Scientist: The target is a bacterial CENP-V/GFA domain-containing protein, and the site is a surface of strands and neighbouring loops. The binder is a helical minibinder of 72 residues.

Target sequence: MVRGSCLCGAVRFEIDQVRALTHCHCANCRKLTGAAFATYAHVDADKFRFVAGEDMTVAYESAPGSFRHRCKTCGCLTPGKASYLPTVSIPAGLLDDDPDVRPRLHVFTSSRAPWWTIQDDLPQHEKWVPGYEPKS

Starting binder: QTEEERFYRFAAREFEKFLAKGALDEYKELILEEAEERFGGDDSEAQEVYSVLFSIIFYAEGKLEERRRRAQ

Predicted starting complex, target first:
């Protein structure tokens, strides 16, 4: 079991298992976090639960039908209410316990911050999901 | 329903078909081709769609791996 919380502790959750950690370099993620990239934990929706503060989140519609959530008290990017998706993506910085998985890859490196250089050996994808190479 | 929401529901339905066959690579290819065709730009909307797609792909990977372990 992996616990997580926002900065002020109003939003708290529990995760049975994290499937993957990934680094996203897209412009949206950089603006949402104010960082060179965002790290997300990917979790099955049925392995995730709020234990406090689900009603303390506010939603921002970042694209039609796509929502990003924040704690309305401290502003942390948080998981949100369940949707039609089978998964929840969680900012990995909110995890209070080690998920026992490590980052697998970088995505959207075509949009990476020009002031930071990836220092690890993980696979890098310009924008496509892992394991797919577009035809030239 | 938005075009994005319809696409995500389509991806979930197609996953169930490919999970039954154990054809994860075919599923990935189908979903990536559809996403490229519908949302192939490089704008903010496209980036949000692809962010969601990564979660669906990892979910599908995990479910197929679970089935393989149970069959052993």

Colleague: All structures and outcomes here are computed, so calls on binding express predicted interface quality with no experiment behind them. Each step makes one swap in the running best.

Scientist: How would binding shift with L to R at position 53, in helix 3?

Colleague: It would likely weaken. Leucine rests against target V129, while the arginine variant cannot be placed reliably. A charge probably suits that hydrophobic contact poorly.

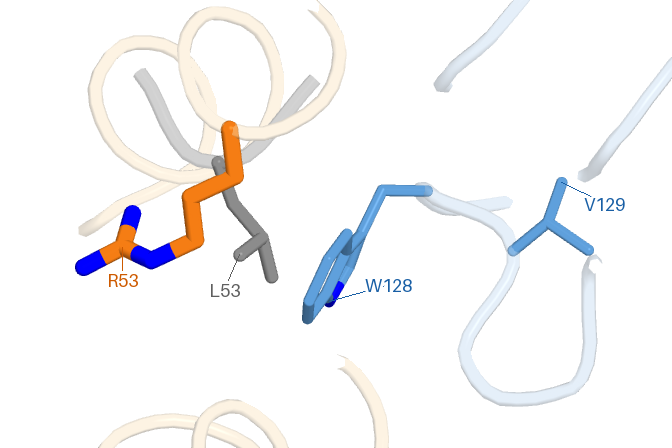
L to R at position 53 near target W128 and V129, with the old side chain gray, the new one orange and target residues blue. Dashes in these pictures mark polar contacts in a single prediction; a bond that most other predictions lack is treated as absent in the text.

Scientist: Is A to T at position 11, in helix 1, stronger, weaker or unchanged?

Colleague: Stronger, by prediction, and it becomes the running best. Neither residue keeps a contact with the target. Binder D42 gains target K127 and binder T2 loses target P64, which doesn't clearly explain the improvement.

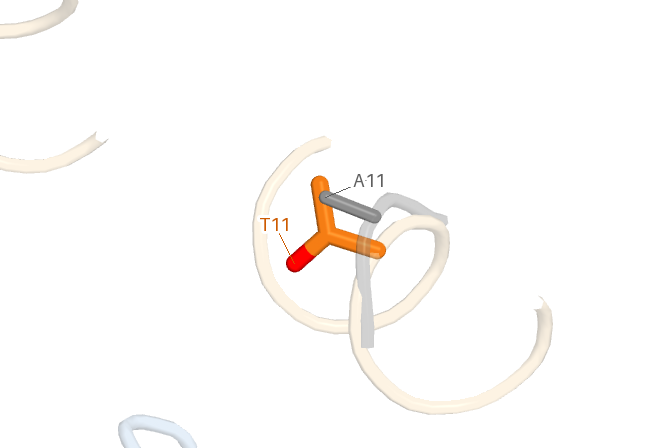
A to T at position 11, with no target residue close enough to draw.

Scientist: How would S to E at position 55, in helix 3, change engagement?

Colleague: It weakens predicted engagement, so serine stays. Serine hydrogen-bonds to target H42 and T87, whereas glutamate bonds to T87 and S89. A longer, charged side chain may fit poorly against these strands.

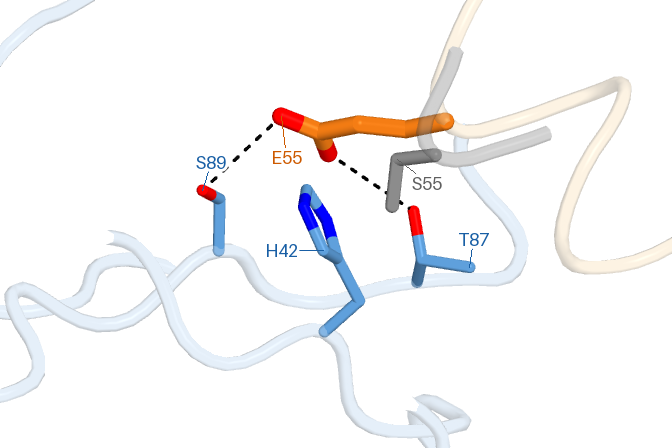
S to E at position 55, with target H42, T87 and S89.

Scientist: Is Q to I at position 47, in helix 3, harmful or helpful?

Colleague: Very harmful, as modelled. Glutamine lies against target C26 and F108 and hydrogen-bonds to the backbone of A27 and N28. Isoleucine cannot make those bonds, and the binder shifts, putting it against target R19. Glutamine may help set the binder's placement.

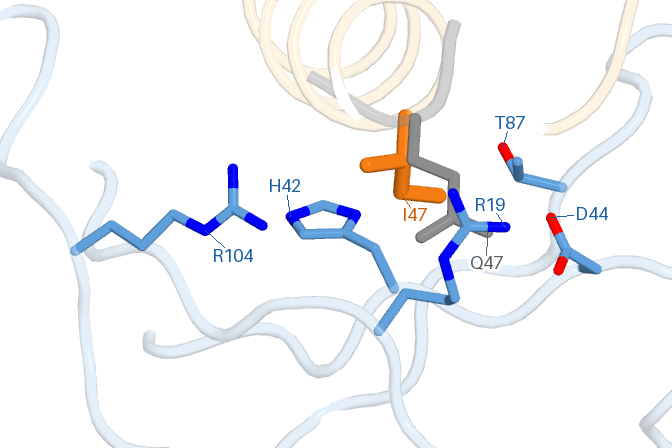
Q to I at position 47, the old binder overlaid on the new pose, with target R19, H42 and D44.

Scientist: What happens to binding with A to I at position 46, in helix 3?

Colleague: It would likely weaken sharply. Alanine has no lasting target contact, yet the variant finds no dependable placement. The contacts don't explain why.

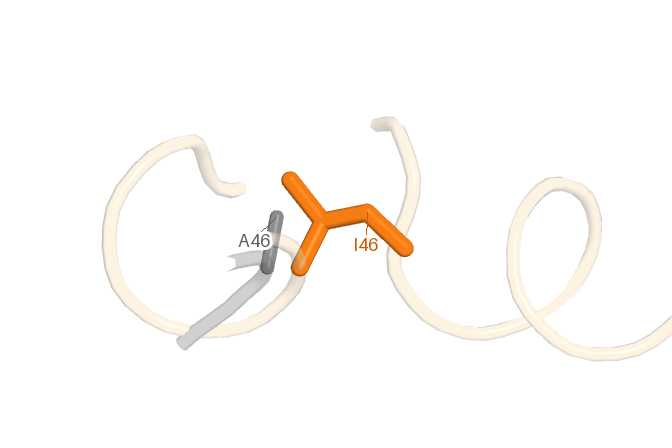
A to I at position 46, overlaid on the earlier pose, with no target residue close enough to draw.

Scientist: How would you sort Q to Y at position 47?

Colleague: As a much weaker predicted binder. Tyrosine still meets target C26 and F108, but trades the bonds to the A27 and N28 backbone for one to S111. As with isoleucine, losing glutamine's fit beside that backbone may be the cost.

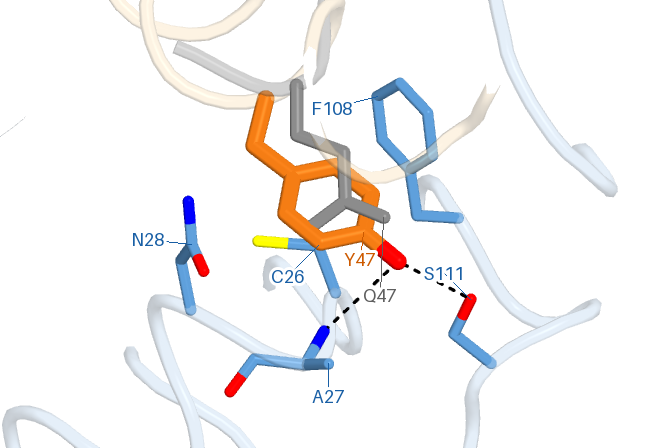
Q to Y at position 47, with target C26, A27, N28, F108 and S111.

Scientist: What does E to Y at position 4, in helix 1, do to engagement?

Colleague: Computed engagement is about the same, so glutamate stays. It only grazes the target from A63 to S66. Tyrosine settles against A63 and S66, but the closer contact brings no clear benefit.

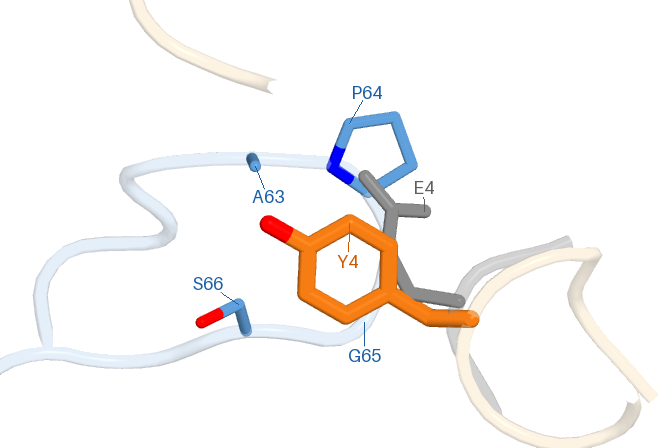
E to Y at position 4, with target A63, P64, G65 and S66.

Scientist: Does E to Y at position 5, next door, help or harm?

Colleague: Neither, by prediction, and it isn't kept. Both side chains lean on target Y84, so that contact seems not to need a second aromatic ring.

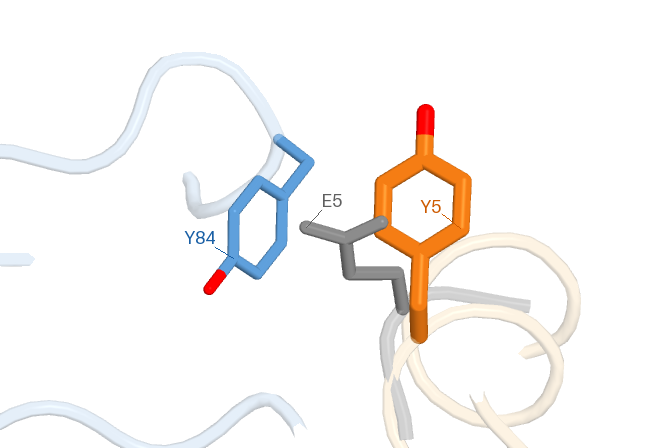
E to Y at position 5, with target Y84.

Scientist: How would binding respond to L to R at position 32, in helix 2?

Colleague: It would probably weaken. Leucine touches target Y132, while arginine meets W128 and P130 instead. This largely nonpolar patch may prefer an uncharged partner.

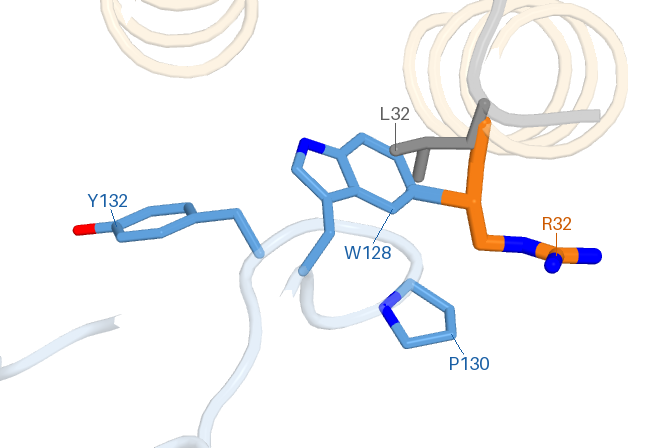
L to R at position 32, with target W128, P130 and Y132.

Scientist: Stronger, weaker or no change for S to N at position 44, early in helix 3?

Colleague: No real change is predicted, and serine stays. Both small polar residues hydrogen-bond to target N28 and the S62 backbone, so they appear interchangeable.

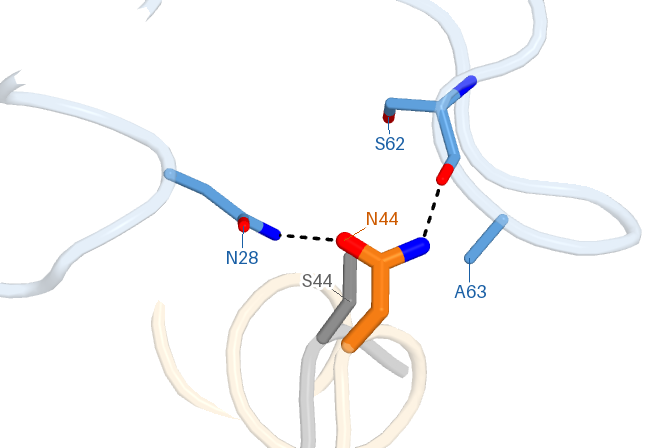
S to N at position 44, with target N28, S62 and A63.

Scientist: How does E to N at position 61, in helix 3, affect engagement?

Colleague: It weakens modelled engagement. Glutamate forms a salt bridge with target R104, while the shorter, neutral asparagine holds no target contact. The lost charge pair probably outweighs packing gained elsewhere.

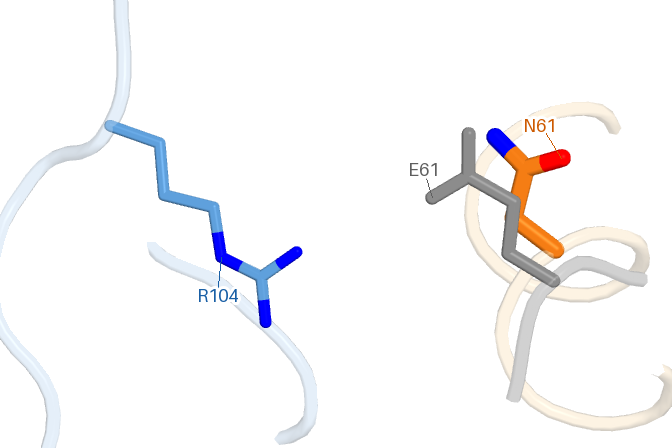
E to N at position 61, with target R104.

Scientist: Is S to W at position 44 helpful or harmful?

Colleague: Roughly neutral in the prediction, and not kept. Tryptophan gives up serine's side-chain hydrogen bonds but retains the backbone bond to target N28. That bond survives with all three residues, which may explain the tolerance.

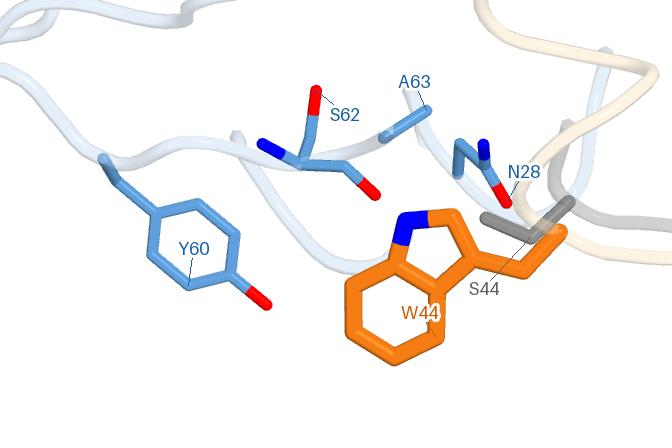
S to W at position 44, with target N28, Y60, S62 and A63.

Scientist: How would binding shift with F to I at position 58, in helix 3?

Colleague: It would probably strengthen greatly, and this swap joins T11 in the running best. Phenylalanine contacts target A20, T22, H42 and R104, while isoleucine contacts R19 and H42. Binder Y8 also gains a hydrogen bond to target S66, and binder Q47 nestles against target N28. The smaller hydrophobic residue may let the helix seat better.

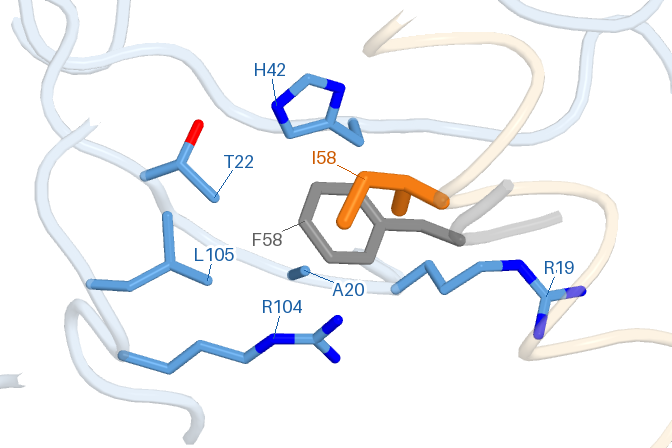
F to I at position 58, with target R19, A20, T22, H42 and R104.

Scientist: Where does I to F at position 56, in helix 3, fall: stronger, weaker or unchanged?

Colleague: Much weaker, by prediction. Isoleucine just brushes target L85 and P86, whereas phenylalanine presses on P86. The ring may be too bulky beside that loop.

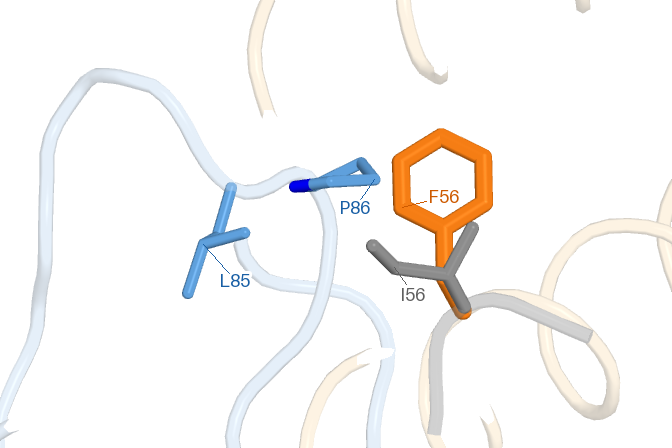
I to F at position 56, with target L85 and P86.

Scientist: How would V to W at position 49, in helix 3, change engagement?

Colleague: It is expected to weaken it. Valine has no persistent target contact. Tryptophan reaches target A63 and P64 and bonds to the P64 backbone, while binder T2 loses P64 and binder S55 loses its bond to target S89. Its bulk may unsettle the existing fit.

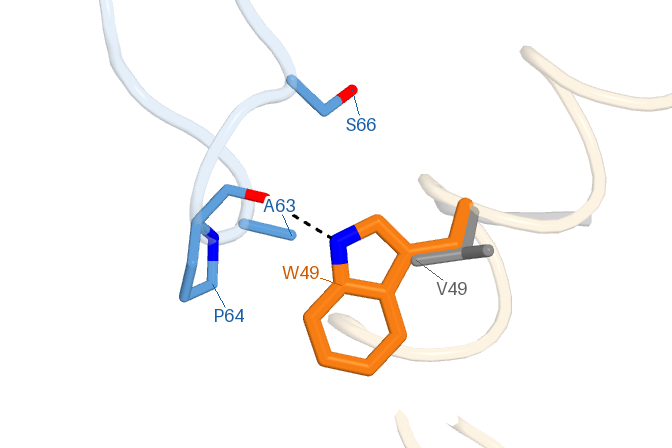
V to W at position 49, with target A63, P64 and S66.

Scientist: Does E to K at position 33, in helix 2, harm or help?

Colleague: Neither, as computed, so glutamate stays. It makes no regular target contact, and lysine only skims target Y132. The position seems too peripheral for its charge to matter much.

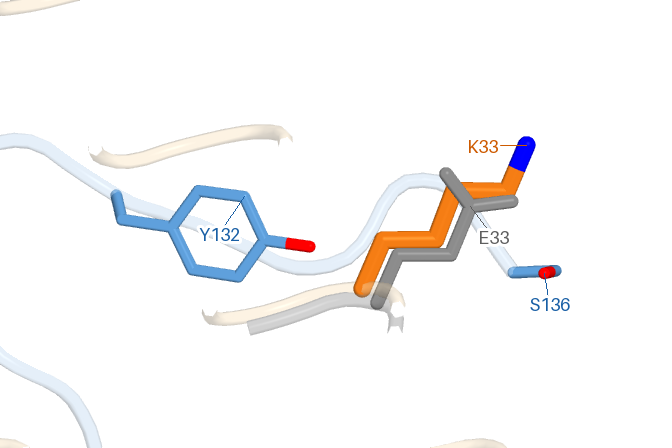
E to K at position 33, with target Y132 and S136.

Scientist: What would S to D at position 51, in helix 3, do to binding?

Colleague: It would likely weaken it greatly. Serine sits lightly by target C26 and F108, and aspartate forms a salt bridge with target R68. Burying a charge near those nonpolar residues may cost more than the bridge repays.

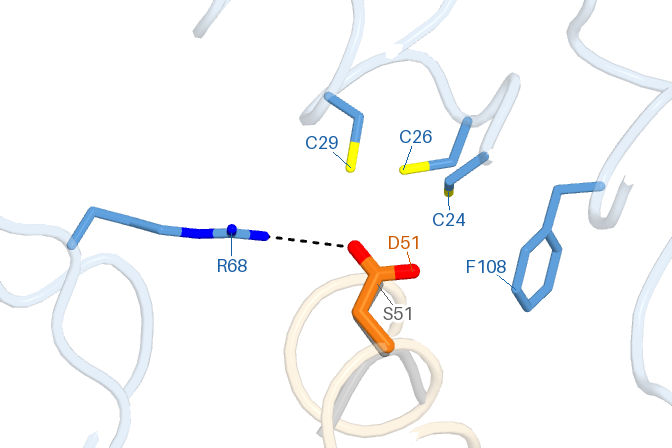
S to D at position 51, with target C24, C26, C29, R68 and F108.

Scientist: How would you class G to N at position 22, in a binder loop?

Colleague: As a weaker predicted binder, so glycine stays. Neither residue holds on to the target, so the contacts offer no explanation. The loop may need glycine's backbone freedom.

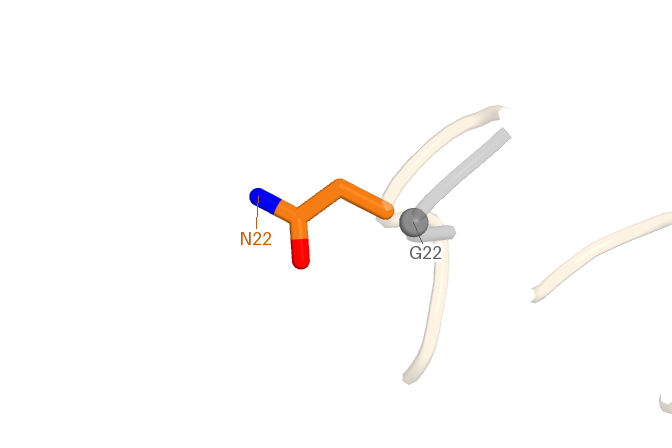
G to N at position 22, with no target residue close enough to draw.

Scientist: Which design is best overall?

Colleague: The one with A to T at position 11 and F to I at position 58. It is predicted to bind far better than the start, with a confidently modelled interface.

Final binder: QTEEERFYRFTAREFEKFLAKGALDEYKELILEEAEERFGGDDSEAQEVYSVLFSIIIYAEGKLEERRRRAQ

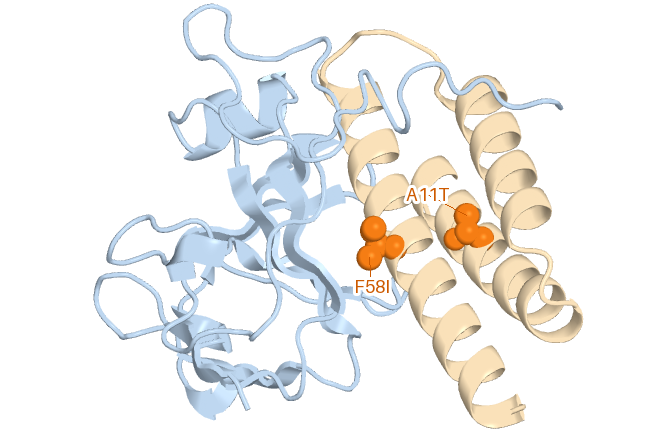
The final complex, with the target pale blue, the binder pale orange and side chains that differ from the start as orange spheres.

Scientist: So what does this target want from a binder?

Colleague: The predictions favor an interface carried by helix 3. They prefer glutamine at 47 beside target C26, N28 and F108, isoleucine over phenylalanine at 58 against target R19 and H42, and glutamate at 61 opposite target R104. Serine suits 51 and 55, and leucine suits 32 and 53. Binder E48 and E66 also form salt bridges with target R68 and R19, though no step tests them. Away from the interface, threonine at 11 and glycine at 22 are favored, while positions 4, 5, 33 and 44 tolerate the swaps tried.

The predictions argue against arginine at 32 or 53, acids at 51 or 55, replacing binder Q47 or E61, and extra bulk at 46, 49 or 56. A side chain that reaches a new target residue can still make the modelled complex worse.